# Side-chain replacements in a nanobody against toxin Y4kP

The target is the bacterial toxin Y4kP.

Target sequence: MKIIWAESARQDLRTIEAYILEGNPIAAYDTIINIINKVETLLSANPAIGRAGRVMGTRELVINRTPYIVLYGVSDNNINVLRVIHEARKWPDKL

Starting nanobody, numbered sequentially along the chain: DVQLQASGGGSVQAGGSLRLSCVASQNISSLNIAGWYRQVPGSQRERVALINFGFTLLAGSVEGRFTISRDNAKNSIYLQMNNLKPEDSAVYYCRASRSHDYWGQGTQVTVSS

Backbone model:
């Protein structure tokens, strides 16, 4: 299956990076790299690894050792990465 | 130990294009993530672009104008910069990361109005 990152997820990564840069510039770049690598590795190995998502039709992948959760969907041939959300933040009502 | 050689900088008029190259001393297919950063004197380095095998991420300020790519056969990472603006003027650095961070020496890009 192919992993496709939606523009919303790409923008979430940029926002996370900007937020962390305020507090710890070194950690910001490493955190983004860790999220990308874990999503690619875990979802390519097992698209069903995440839990059923709070938004209907989605799944949630918890990124261990970070406060981030990846919201994704699985279609016939693709894994669609939709959002990257801090666990303490307000969840989107819909996609 | 990986060494990176950045090149392709220069002076160009606004609206012009440049292609930066970063040649690695070792086979880059084993690198997890590579990227380009830029820095204006007195400022923090800004991430411009990242690439791994299936994913690219551009800074919002360059989205639609810049493209990052890699050529494993040439051990090279490229930044194609189109529709350049004066605010793109900076020293550009390539980065490669695996267990350690490796940085290229900078290449100057100057965009005149």
């Amino acid at each position: 299956m192919k992993i496709i990152w939606a523009e919303s997820a790409r923008q979430d990564l940029r926002t996370i990076e900007a937020y962390i840069l305020e507090g710890n510039p070194i950690a910001a770049y490493d955190t983004i790299i860790n999220i990308i690598n874990k999503v690619e590795t875990l979802l390519s190995a097992n698209p069903a690894i995440g839990r059923a998502g709070r938004v209907m039709g989605t799944r949630e992948l918890v990124i261990n050792r970070t406060p981030y959760i990846v919201l994704y969907g699985v279609s016939d041939n693709n894994i669609n990465v939709l959002r990257v959300i801090h666990e303490a933040r307000k969840w989107p009502d819909k996609l | 130990d990986v060494q990176l050689q950045a090149s392709g900088g220069g002076s160009v008029q606004a609206g012009g294009s440049l292609r930066l190259s970063c040649v690695a001393s070792q086979n880059i297919s084993s690198l997890n993530i590579a990227g380009w950063y830029r820095q204006v004197p007195g400022s923090q380095r800004e991430r411009v672009a990242l690439i791994n095998f299936g994913f690219t991420l551009l800074a919002g300020s360059v989205e639609g104008r810049f493209t990052i790519s890699r050529d494993n056969a040439k051990n090279s990472i490229y930044l194609q910069m189109n529709n350049l603006k004066p605010e793109d003027s900076a020293v550009y650095y390539c980065r490669a990361s695996r267990s350690h961070d490796y940085w290229g020496q900078g290449t100057q890009v100057t965009v005149s109005s």

All complexes are modeled, and the binding outcomes drawn from them are predictions, not measurements.

## Round 1: L58→G

Binder L58, in CDR2, hydrogen-bonds through its backbone to target R14. Glycine is predicted to be tolerated, and the starting design remains the baseline. G58 keeps the bond, which suggests that the leucine side chain contributes little, although binder E63 loses its salt bridge to target R14.

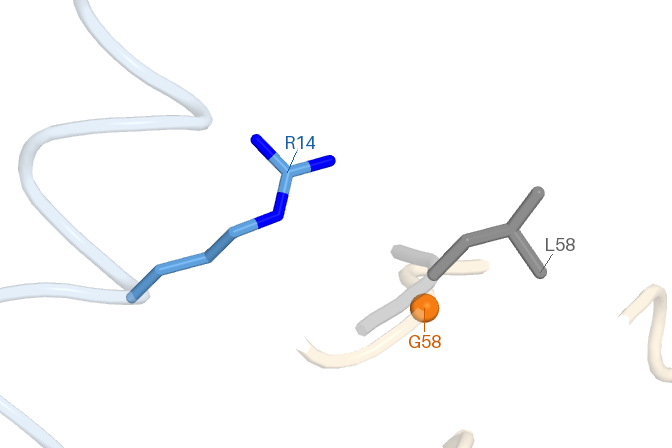
L58→G beside target R14, with the old side chain in gray, the new one in orange and the target in blue. These views use one predicted model apiece and draw its polar contacts as dashes; the text goes by what most predictions agree on, which may be fewer bonds.

## Round 2: I33→S + L57→E + R95→H

Binder I33 rests against the target's own I33, L57 lies against target R10, L13 and R14, and R95 forms a salt bridge with target D30. The replacements bring a large predicted loss and are dropped. No reliable pose emerges, but making two hydrophobic contacts polar is a plausible cause.

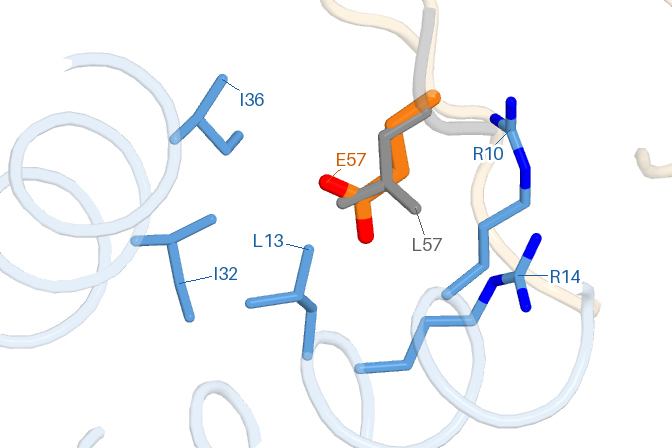
L57→E overlaid on the baseline pose, near target R10, L13 and R14.

## Round 3: L57→D + L58→I + A59→P

All three binder residues meet target R14: L57 by packing, L58 through its backbone and A59 only faintly. The combination is predicted to be damaging, so the baseline stands. The variant's placement is uncertain. Aspartate may be unwelcome beside target L13, and proline may distort the backbone.

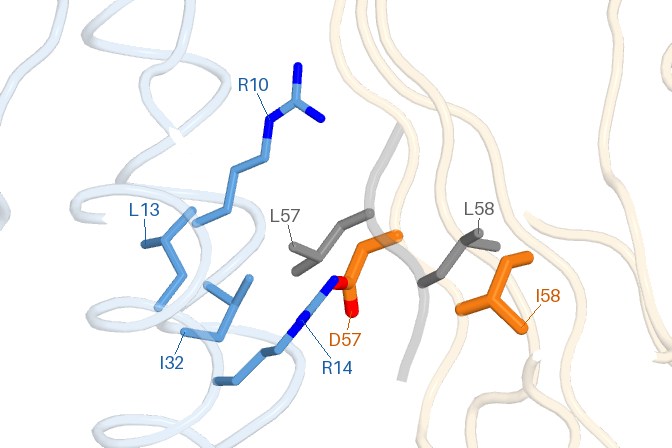
L57→D + L58→I with target R10, L13, R14 and I32.

## Round 4: N32→Y + F55→V + L58→E

Binder N32 grazes target N37, F55 nestles against target W5, R10 and I36, and L58 bonds to target R14. A predicted loss follows, and the set is discarded. Valine may be too short to fill the space at 55, though without a dependable pose the other replacements remain suspects.

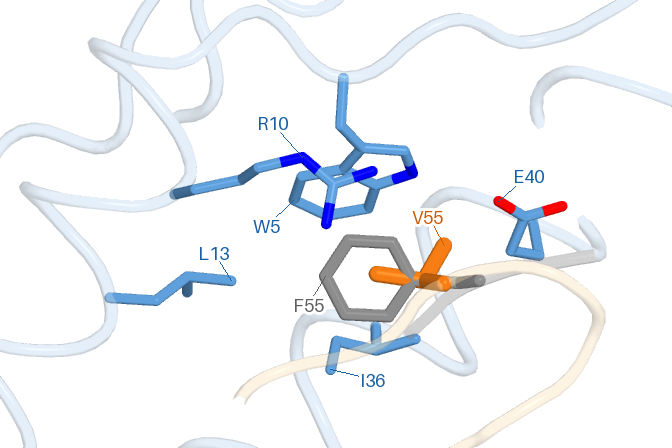
F55→V among target W5, R10, L13 and I36.

## Round 5: I33→Y + T56→L + R95→G

Binder I33 contacts target I33, the T56 backbone bonds to target R10, and R95 pairs with target D30. The predicted effect is neutral, leaving the baseline unchanged. Y33 and L56 preserve the old contacts, while G95 gives up the salt bridge. New packing may compensate, with binder N52 against target I36 and binder F53 against target N37 and E40.

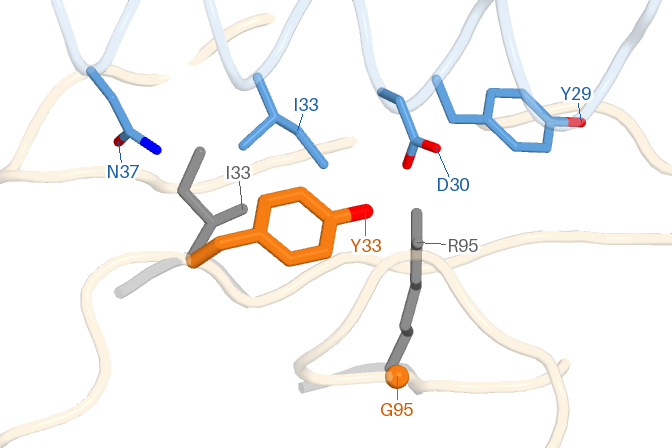
I33→Y + R95→G with target Y29, D30, I33 and N37.

## Round 6: F55→L + L57→Y + A59→Q

Binder F55 and L57 together cover target W5, R10, L13, R14 and I36, while A59 brushes R14. These replacements are predicted to be severely damaging and are not kept. The complex cannot be modeled with confidence. Reshaping both hydrophobic side chains at once may spoil the fit of CDR2.

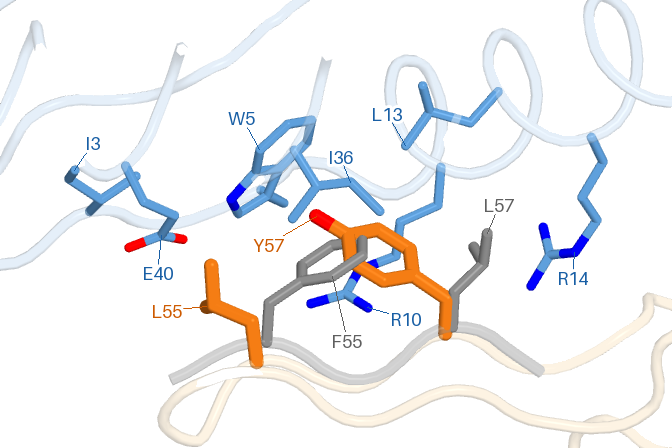
F55→L + L57→Y overlaid on the baseline pose, near target W5, R10, L13 and R14.

## Round 7: L50→V + N52→S + L57→I

Binder L50 lightly touches target I32 and I36, N52 skims target I36, N37 and E40, and L57 sits against target R10, L13 and R14. The predicted loss is large, and the baseline holds. No trustworthy pose explains it, although shortening or rebranching the leucines could loosen the packing.

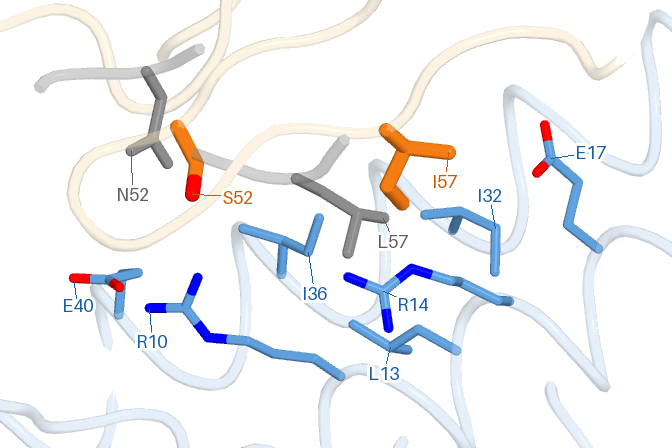
N52→S + L57→I with target L13, R14, I36 and E40.

## Round 8: F55→Y + L57→D + L58→N

Binder F55 leans on target W5, R10 and I36, while L57 and L58 both engage target R14. The set is predicted to be strongly damaging and is left behind. Its contacts are unresolved, but added polarity at 55 and 57 probably suits the hydrophobic surface beneath them poorly.

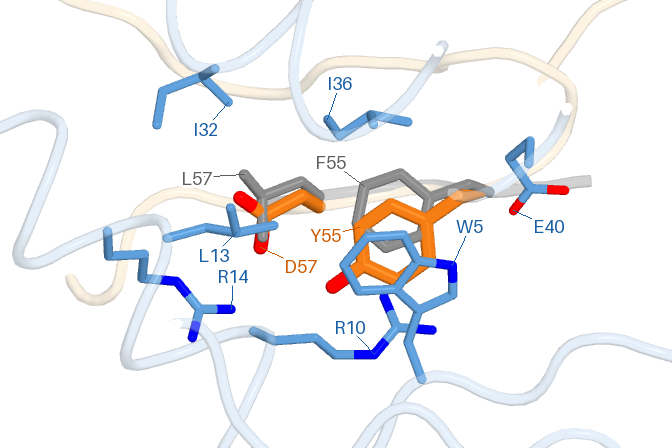
F55→Y + L57→D overlaid on the baseline pose, near target W5, R10, L13 and R14.

## Round 9: F53→K

Binder F53, in CDR2, has no consistent contact with the target. Lysine is predicted to be advantageous, and the variant becomes the baseline. K53 makes no steady contact either, so the contacts at this position do not explain the gain.

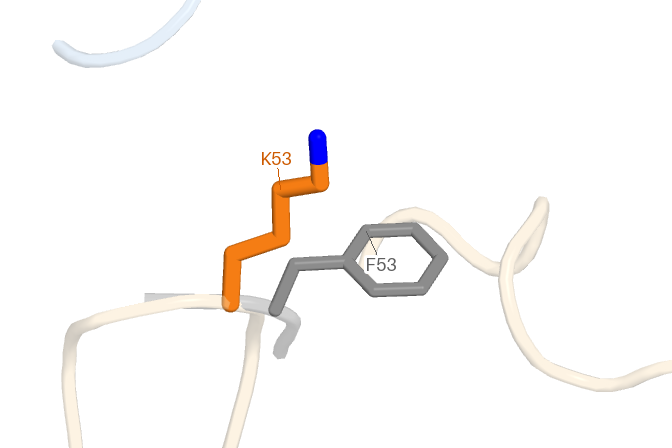
F53→K, with no target residue near enough to draw.

## Round 10: N32→K

Binder N32, in CDR1, only just reaches target N37. Lysine yields no clear predicted change and is not adopted. K32 touches the same residue just as lightly, so its length and charge apparently add little in this setting.

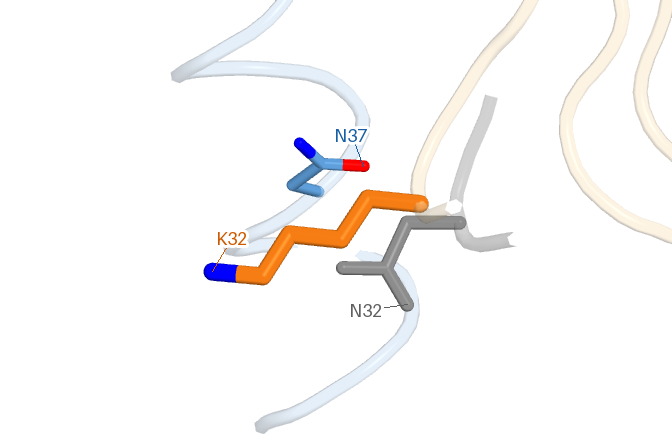
N32→K beside target N37.

## Round 11: N32→V + I33→V + F55→Y

Binder N32 grazes target N37, I33 now meets target I33 and I36, and F55 contacts target W5, R10 and I36. The result is a predicted loss, and the baseline stays.

V33 and Y55 retain those partners, V32 packs against target N37 and E40, and binder N52 and S97 gain hydrogen bonds. However, binder T56 loses its backbone bond to target R10, and L57 loses target R10 and L13. The added hydroxyl at 55 may displace this stretch of CDR2.

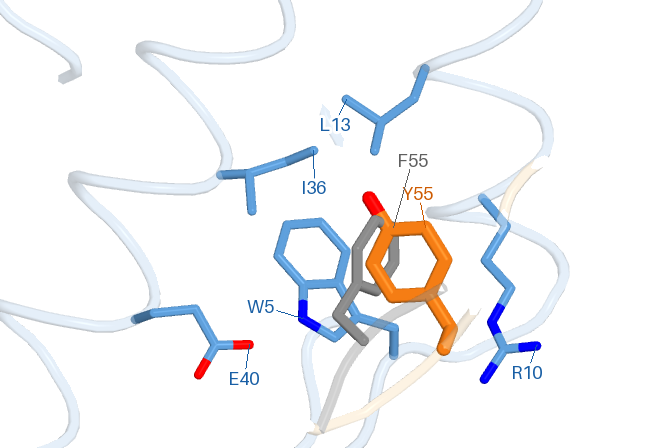
F55→Y among target W5, R10, L13 and I36.

## Round 12: I33→V + N52→S + F55→I

Binder I33 lies against target I33 and I36, N52 has marginal contact with target I36 and E40, and F55 covers target W5, R10 and I36. A large predicted gain makes this variant the baseline.

V33 and I55 keep the same partners, while S52 and the G54 backbone now hydrogen-bond to target E40. Binder L50 gains packing against target I33, although L57 loses target R10 and L58 loses its bond to target R14. The smaller side chains may let CDR2 settle toward E40. The credit belongs to the set, since I33→V and N52→S each also appear in a damaging combination.

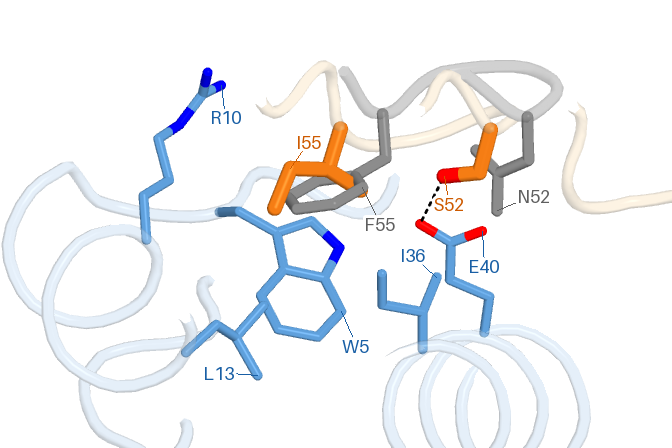
N52→S + F55→I with target W5, R10, I36 and E40.

## Round 13: S52→H + I55→A + R95→G

Binder S52 bonds to target E40, I55 contacts target W5, R10 and I36, and R95 engages target D30 and I33. Replacing all three is predicted to be highly damaging, and none is retained. No credible pose results. Histidine may crowd the E40 site, while alanine probably leaves a hydrophobic gap.

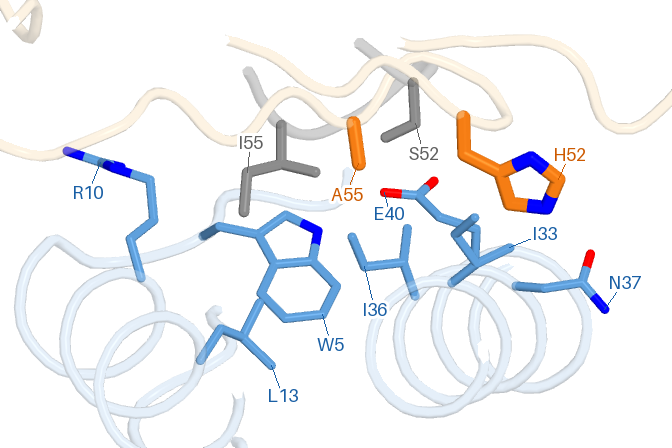
S52→H + I55→A with target W5, R10, I36 and E40.

## Round 14: N32→K + G54→S + L57→F

In this baseline, binder N32 hydrogen-bonds to target N37 and E40, the G54 backbone bonds to E40, and L57 touches target R14. The set is predicted to be tolerated but is not carried forward.

S54 keeps the backbone bond, adds hydrogen bonds to target W5 and E40, and reaches target I3. F57 spreads across target L13, R14 and I32. These additions may be offset because K32 merely packs against target N37 and binder L50 loses target I33.

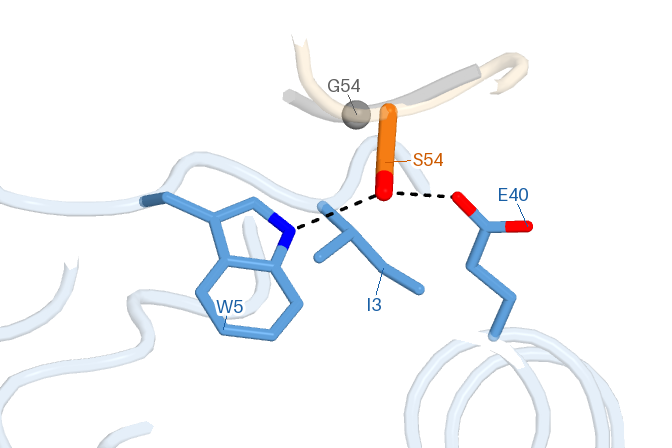
G54→S with target I3, W5 and E40.

## Round 15: S97→Y

Binder S97, in CDR3, makes glancing contact with target I33 and N37. With tyrosine the prediction is essentially unchanged, and the baseline stands. Y97 packs against both residues, and the binder's K53 backbone bonds to target E40. Binder L50 again loses target I33, which may cancel the benefit.

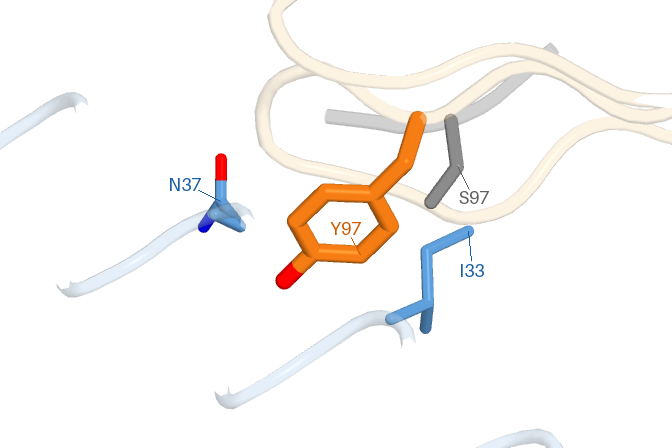
S97→Y beside target I33 and N37.

## Round 16: S52→N + L57→F + L58→D

Binder S52 bonds to target E40, L57 rests on target R14, and L58 scarcely touches that arginine. The combination gives a large predicted loss and is set aside.

D58 gains a salt bridge and a backbone bond to target R14, and F57 repeats its contacts from round 14. N52, however, makes no hydrogen bond to target E40, and binder L50 loses target I33. Because F57 and that lost packing both occur in a tolerated variant, losing serine is the likelier cause, though D58 cannot be excluded.

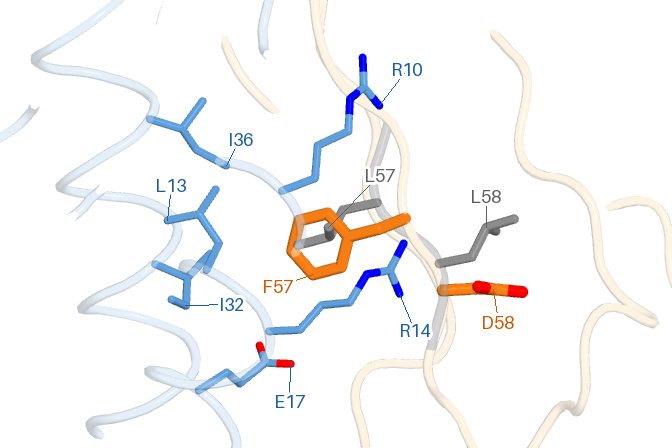
L57→F + L58→D with target L13, R14, E17 and I32.

## Round 17: N32→K + S97→Y + R98→G

Binder N32 bonds to target N37 and E40, S97 skims target I33 and N37, and R98 brushes N37. Together the replacements are predicted to be advantageous, and they enter the baseline.

K32 lies against target E40 and T41, Y97 covers target I33, N34 and N37, and G98 remains peripheral. N32→K and S97→Y are each neutral alone, the former on an earlier baseline. They may therefore cooperate, or glycine may free CDR3 to seat the tyrosine.

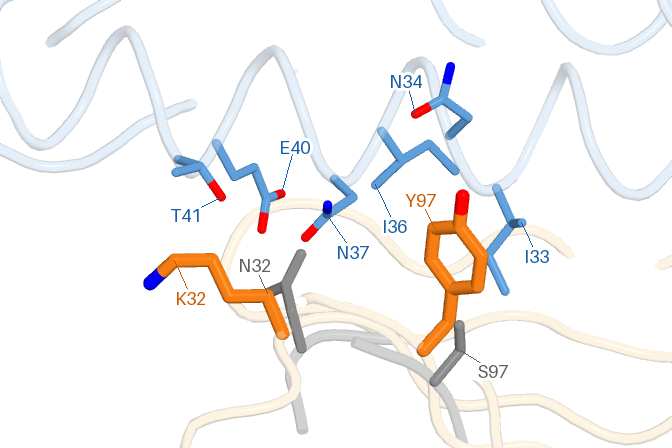
N32→K + S97→Y with target I33, N34, N37, E40 and T41.

## The resulting design and the target's preferences

The best design comes from round 17 and shows a large predicted gain over the start. It carries N32→K + I33→V + N52→S + F53→K + F55→I + S97→Y + R98→G.

Final sequence: DVQLQASGGGSVQAGGSLRLSCVASQNISSLKVAGWYRQVPGSQRERVALISKGITLLAGSVEGRFTISRDNAKNSIYLQMNNLKPEDSAVYYCRAYGSHDYWGQGTQVTVSS

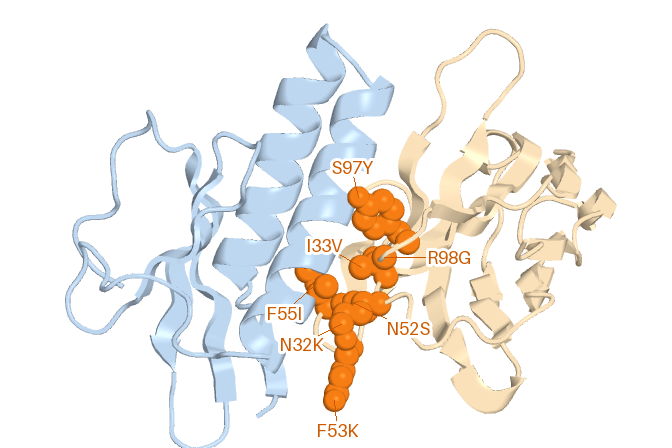
The whole final complex, with the target in pale blue, the binder in pale orange and the side chains that differ from the start as orange spheres.

The predictions favor a compact, hydrophobic CDR2 face, with binder I55 against target W5, R10 and I36, L57 against target R14, and L50 against target I33. Beside it, they favor a small hydrogen-bonding serine at 52, which joins the G54 backbone in holding target E40. Binder V33, K32 and an aromatic Y97 cover the target helix from I33 to T41, the last two favored together with G98. Lysine is preferred to phenylalanine at 53 for reasons that remain unclear.

Binder R95 pairs with target D30, although one variant tolerates its removal. The binder's framework residues Y37, Q44, R45 and R47 contact the target around E17, P25 and Y29, and no replacement tests them.

The predictions disfavor sets that place an acidic residue at binder position 57, shrink 55 to alanine or valine, put tyrosine or leucine at 55, or enlarge S52. These cautions all rest on combined replacements. Extra contacts are not enough for a predicted gain, particularly when they come at the expense of existing CDR2 interactions.